User: The target is spore coat protein Z/Y.

Target sequence: MSSKSHEYSRTCVCDVVHFINDLQDAAVEDSSCPTNCLNPVLGANREKHSHVNTRPFILYTKDGCAFEPFYKNHHFDSCDDFCEKSKFLRVENVEGCCAVVRVLKCVCEHHDGHSRVHFEATDTCITLDLTDFIAIQCLEDTFVNL

Starting minibinder: QANEEFEAFTIEVPTPDGKGYDPAALAYAPGVDEEEMVRVMANAVRNFNPEVLKQPDRVRFKDGHPEAQRLLIAELRRRQ

A model of the two together, with the target as the first chain:
């Protein structure tokens, strides 16, 4: 998946087109991809009045599977809540590669032929060594009622 | 250690209703090999829309990664 072959196109025209692209990106918000792990502005691809506080993510282990911990919901007297799993996470704290993540519950509701997906915070926080994971998948910035 | 560039991809996965695409934005740790990357990409795509295995050529890469796209489509076809 290396893209080093693109380095062979270093011409004056190429440099000018790259500069023009950078200039345009700085002047207009890109709407082509609402999710981007490296986008430095939370909610940048949404309307300016959107209230968001979370970039949910999924971590992948070396076997390529999503890390999917069990979580505990707000209802402590239900075994079903304790036995449920979710791959959706919110970072709560990070120092070096040691992170505390909160498990999020994905809720899908249907109204009048429309599907809405939102996340609910759980009470489950997990301390992880991020060096144990090979990939992170970032989801659309959203609001989670913490 | 974090001593090299990590690879990042955005894969546009067809929505189950067929009317749009959901972006799967992935970033990989340094040193992850091609087979590991393809495995993660295929699992991420399937998580968004399991029916994509019936039409694997519908996935697209936002930034034009033709080699990665070819490998991902081949892997999805093998999983059919």
């Amino acid at each position: 998946m290396s893209s080093k072959s693109h380095e062979y196109s270093r011409t004056c025209v190429c440099d000018v087109v790259h500069f023009i692209n950078d200039l345009q990106d700085a002047a207009v918000e890109d709407s082509s991809c609402p999710t981007n792990c490296l986008n430095p502005v939370l909610g940048a691809n949404r309307e300016k009045h959107s209230h968001v506080n979370t970039r949910p993510f999924i971590l992948y282990t070396k076997d390529g599977c999503a890390f999917e911990p069990f979580y505990k919901n707000h209802h402590f007297d239900s075994c079903d809540d304790f036995c449920e799993k979710s791959k959706f996470l919110r970072v709560e704290n990070v120092e070096g590669c040691c992170a505390v993540v909160r498990v999020l519950k994905c809720v899908c509701e249907h109204h009048d032929g429309h599907s809405r997906v939102h996340f609910e915070a759980t009470d489950t926080c997990i301390t992880l060594d991020l060096t144990d994971f090979i990939a992170i998948q970032c989801l659309e910035d959203t609001f989670v009622n913490l | 250690q974090a001593n090299e560039e990590f690879e990042a991809f955005t894969i546009e996965v067809p929505t189950p209703d067929g009317k749009g695409y959901d972006p799967a934005a992935l970033a990989y740790a340094p040193g992850v090999d091609e087979e590991e990357m393809v495995r993660v990409m295929a699992n991420a795509v399937r998580n968004f829309n399991p029916e994509v295995l019936k039409q694997p050529d519908r996935v697209r890469f936002k930034d034009g990664h033709p080699e990665a796209q070819r490998l991902l489509i081949a892997e999805l076809r093998r999983r059919q």

All structures and outcomes here are model predictions rather than experimental results. What do F9V and A25E do in the first trial?

Model: Predicted affinity decreases. Binder Phe9 has no steady target contact, while Ala25, in strand 2, forms a backbone hydrogen bond with target Cys138. The variant cannot be placed reliably, and neither mutation can be singled out.

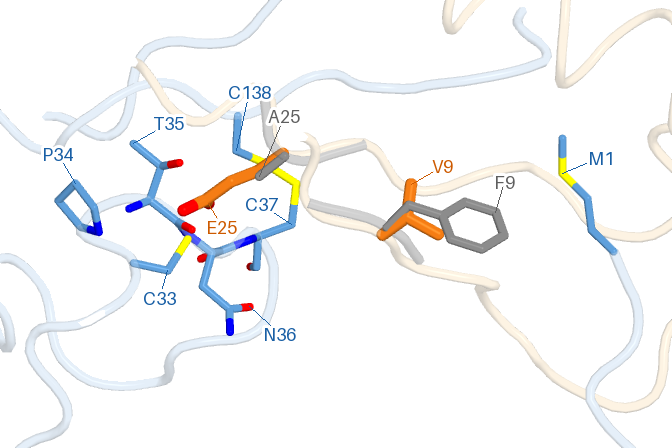
A25E and F9V near target Cys37 and Cys138, with old side chains gray, new ones orange and target residues blue. In every panel, a dashed line is a polar contact in that particular model; only those that persist from model to model count as bonds in the text.

User: What about P23V with L26R?

Model: The pair comes out far behind in the prediction, with no dependable pose. In strand 2, Pro23 makes no lasting contact, but Leu26 rests against target Gln137. A charged arginine may suit that packing poorly.

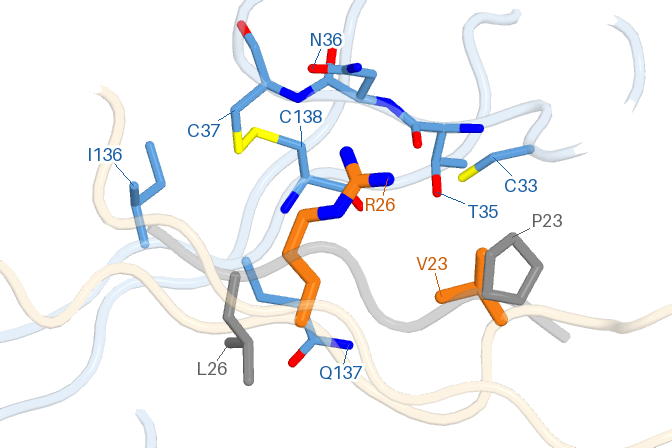
L26R and P23V near target Ile136, Gln137 and Cys138.

User: And A25N alone?

Model: Predicted affinity decreases. Asparagine could in principle keep alanine's backbone bond to target Cys138, but the binding mode becomes uncertain, so contacts offer no explanation.

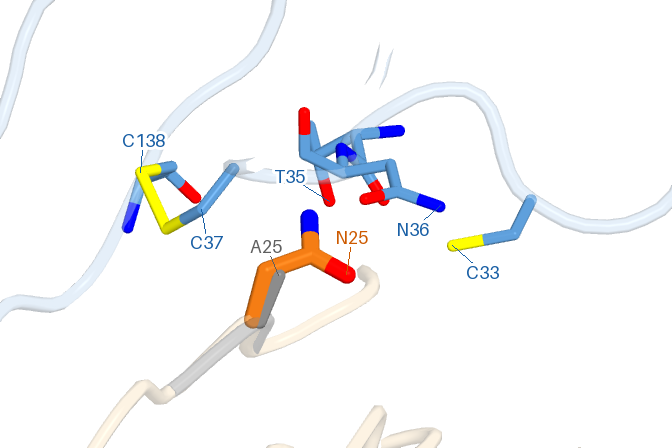
A25N beside target Asn36, Cys37 and Cys138.

User: How do F6R and Y28F fare?

Model: They come out ahead in the prediction and enter the parent sequence. Loop residue Phe6 touches target Leu38, whereas Arg6 meets target Cys12 and forms a salt bridge with Asp15. Binder residue 28 loses its hydroxyl but stays against target Ala135. Either mutation could be responsible.

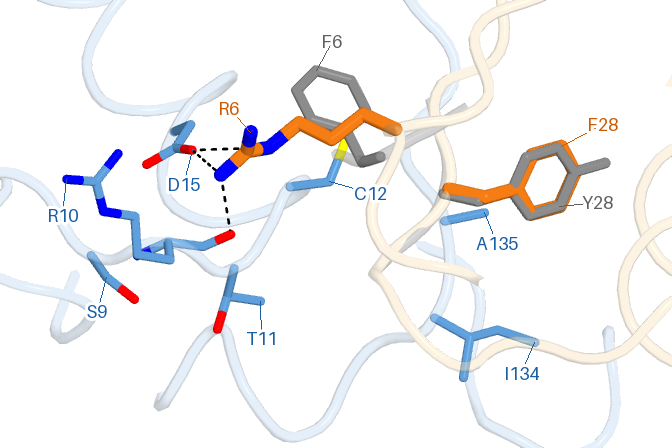
F6R and Y28F with target Cys12, Asp15 and Ala135.

User: What does V40I do?

Model: Predicted affinity decreases sharply. Val40, in helix 1, nestles against target Tyr60, Gly64 and Ile134. Isoleucine adds just one carbon yet leaves no reliable pose, suggesting a tight fit.

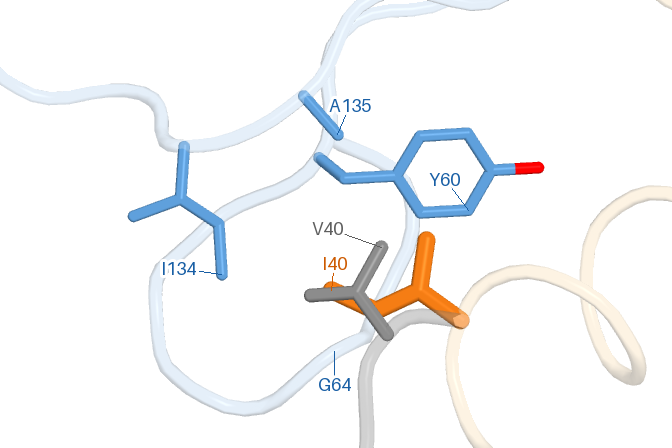
V40I among target Tyr60, Gly64 and Ile134.

User: And A29I with N43L?

Model: This trial falls far behind in the prediction, and its placement is unclear. Loop residue Ala29 touches target Ile134 and bonds to its backbone, while Asn43 in helix 1 hydrogen-bonds to the backbone of target Gly64. Isoleucine may crowd the loop, and leucine's side chain cannot hydrogen-bond.

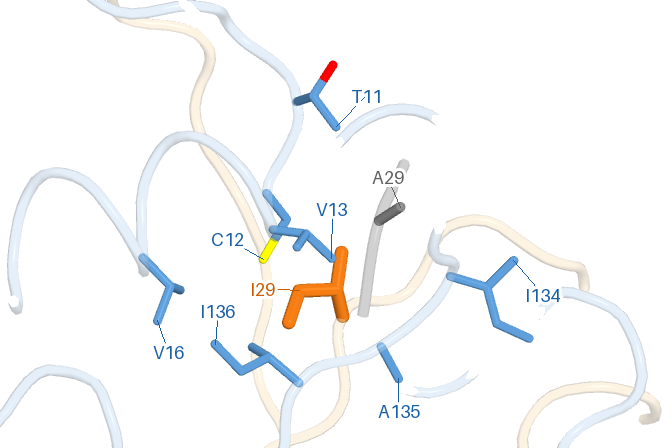
A29I near target Cys12, Val13 and Ile134.

User: What happens with R6G and A68L?

Model: Predicted affinity increases, and both join the parent sequence. Gly6 gives up arginine's contacts with target Cys12 and Asp15, so the salt bridge appears dispensable. Position 68, in helix 3, has no steady target contact before or after. The contacts do not explain the gain.

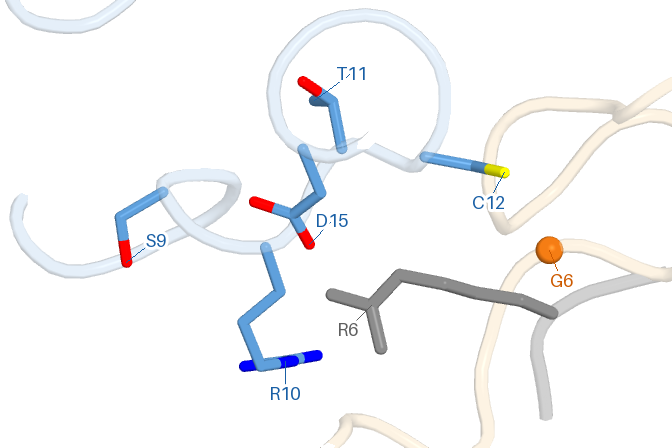
R6G near target Cys12 and Asp15.

User: How about L26V with N47Q?

Model: They come out behind in the prediction. Binder Leu26 now touches target Tyr60 and Gln137, but the shorter valine reaches only Gln137. In helix 1, Gln47 keeps asparagine's contact with target Lys87. Lost packing is a plausible cause, though it is not isolated.

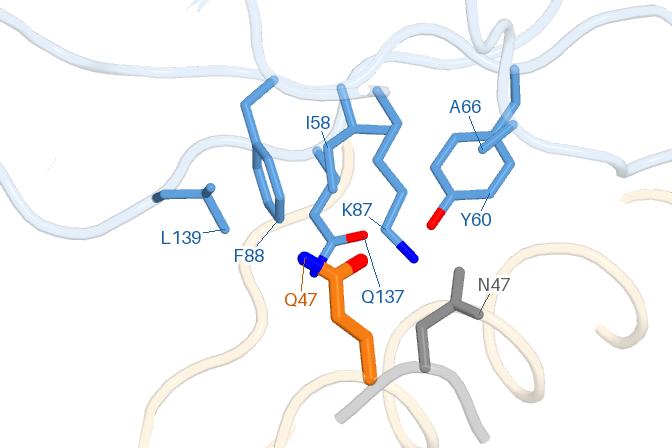
N47Q near target Tyr60 and Lys87.

User: What about A29F?

Model: There is a large decrease in predicted affinity, and no convincing pose. Binder Ala29 lies close against target Ile134, so a bulky ring may prevent their backbones from pairing.

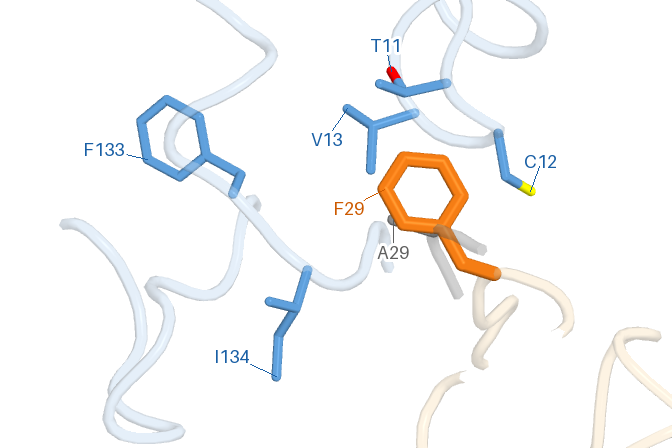
A29F beside target Cys12, Phe133 and Ile134.

User: And A25Y with L26F?

Model: Predicted affinity decreases. Binder Tyr25 keeps the backbone bond to target Cys138 and adds contacts with Asn36 and Cys37, while binder Phe26 retains target Gln137 but loses Tyr60. Elsewhere, binder Phe48 gains target Ile58, and binder Pro30 loses target Cys12. The larger rings may shift the fit enough to outweigh the added contacts.

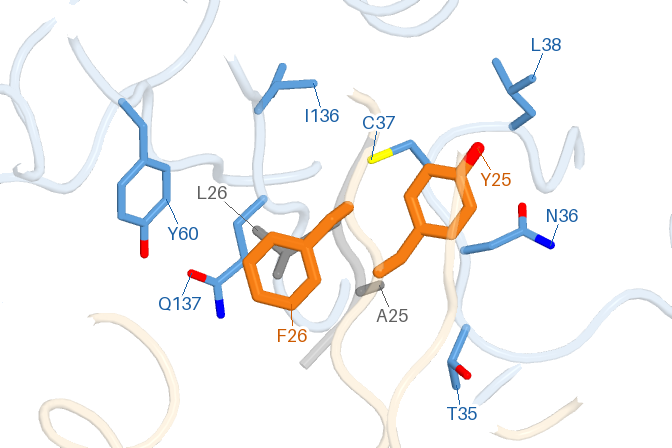
A25Y and L26F with target Asn36, Cys37, Tyr60 and Gln137.

User: What do V40F and N47Y do?

Model: They land far behind in the prediction, without a settled pose. Phenylalanine may overfill binder Val40's space by target Tyr60, Gly64 and Ile134, though replacing binder Asn47 beside target Lys87 could also contribute.

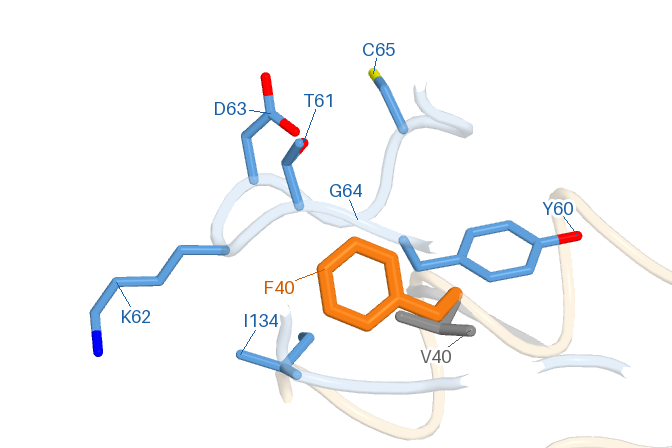
V40F near target Tyr60, Gly64 and Ile134.

User: And N47G?

Model: Predicted affinity increases, so the parent sequence takes Gly47. Asparagine leans on target Lys87, which glycine only grazes. That side-chain contact may be unhelpful, but the reason is unclear, especially as glycine usually destabilizes helices.

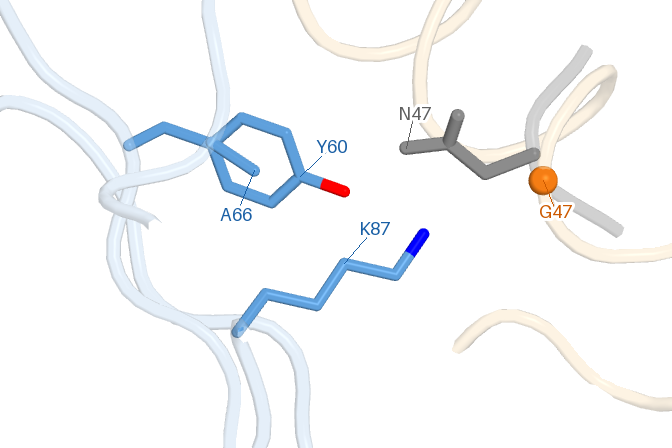
N47G near target Tyr60, Ala66 and Lys87.

User: How does V40F fare with G47E?

Model: It comes out far behind in the prediction, with no trustworthy placement. Glutamate might attract target Lys87, which binder Gly47 hardly reaches, but no benefit shows. Crowding at target Tyr60, Gly64 and Ile134 would fit every enlargement of binder Val40 tried.

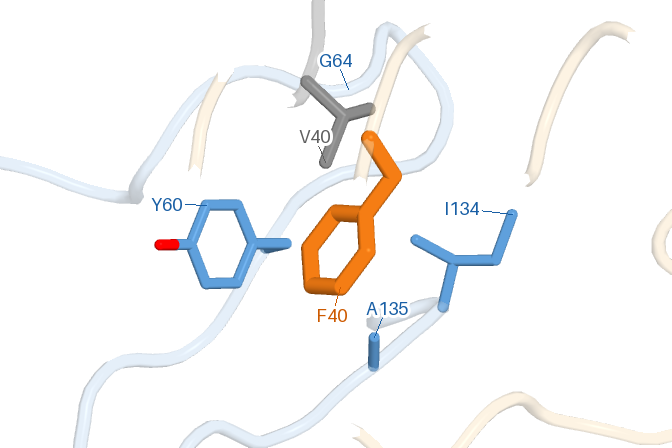
V40F among target Tyr60, Gly64, Ile134 and Ala135.

User: What about L26N and P30H?

Model: Predicted affinity decreases steeply, and the pose is unresolved. In the parent sequence, Leu26 contacts target Tyr60 and Gln137, and loop residue Pro30 contacts target Thr11 and Cys12. Losing either leucine's nonpolar surface or proline's rigidity could matter.

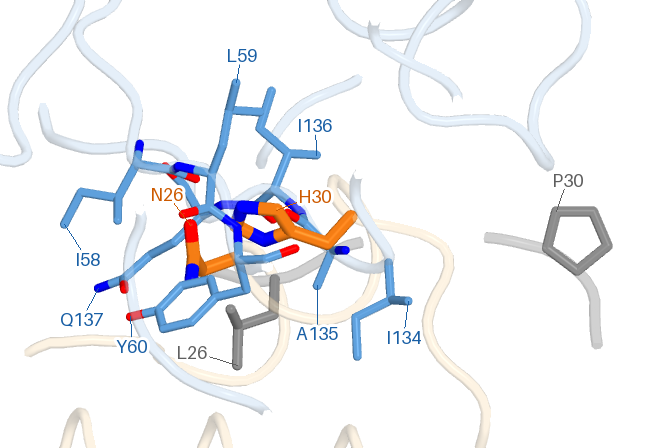
P30H and L26N with target Tyr60, Ile134 and Gln137.

User: And F28N with F48H?

Model: The prediction puts them far behind and gives no clear binding mode. Binder Phe28 covers target Ala135, and Phe48 in helix 1 meets target Leu139. More polar replacements may suit these nonpolar partners poorly, but their effects cannot be separated.

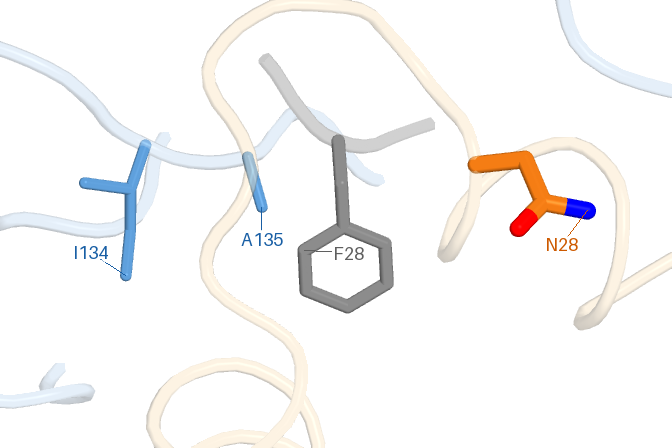
F28N beside target Ile134 and Ala135.

User: What happens with A25N and F48V?

Model: Predicted affinity increases, and both are carried forward. Binder Asn25 preserves the backbone bond to target Cys138. Binder Val48 loses phenylalanine's contact with target Leu139 and only brushes Gln137. Since A25N alone falls behind in an earlier parent sequence, its effect may depend on context, or F48V may offset a cost.

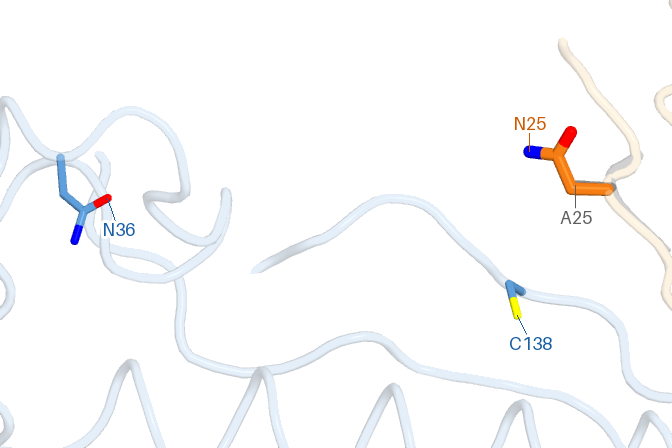
A25N beside target Asn36 and Cys138.

User: What does F28R do?

Model: Predicted affinity decreases greatly, leaving no reliable pose. Binder Phe28 lies against target Ala135, and a flexible, charged arginine probably replaces that flat, nonpolar surface badly.

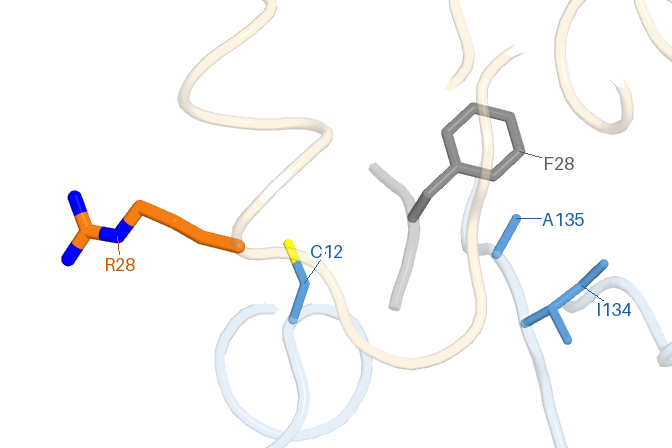
F28R near target Cys12, Ile134 and Ala135.

User: Which design is best overall?

Model: The one carrying F6G, A25N, Y28F, N47G, F48V and A68L, which comes out far ahead of the start in the prediction and has a confidently modelled interface.

Its sequence: QANEEGEAFTIEVPTPDGKGYDPANLAFAPGVDEEEMVRVMANAVRGVNPEVLKQPDRVRFKDGHPELQRLLIAELRRRQ

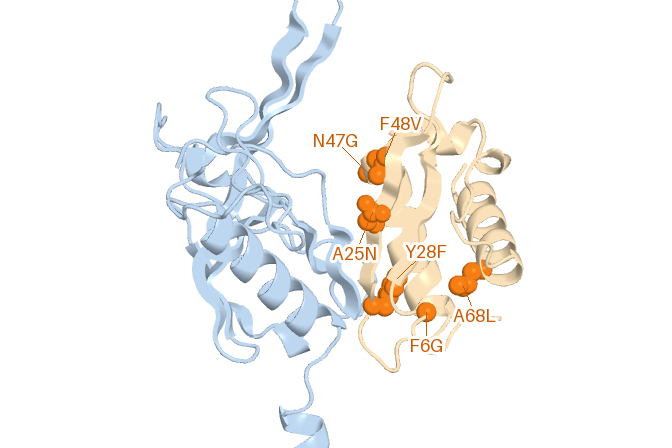
The final complex, with the target pale blue, the binder pale orange and side chains that differ from the start as orange spheres.

User: What does this target want from a binder?

Model: The predictions favor backbone pairing of binder residues 25, 27 and 29 with target Cys138, Ile136 and Ile134, respectively. Along that stretch, they favor leucine at 26 against target Gln137, an aromatic ring at 28 over target Ala135, and a small alanine at 29. Binder Val32, never varied, also touches target Ile134.

In helix 1, they favor compact Val40 against target Tyr60, Gly64 and Ile134. Binder Arg39 rests on target Gly64 and binder Asn43 hydrogen-bonds to it, although neither is tested alone. Binder positions 6, 47 and 48 appear to need little target contact and accept smaller residues.

The predictions argue against extra bulk at binder positions 29 and 40, and against arginine at 28. Replacing binder Leu26 or Asn43 also looks unfavorable, though that evidence comes only from paired mutations.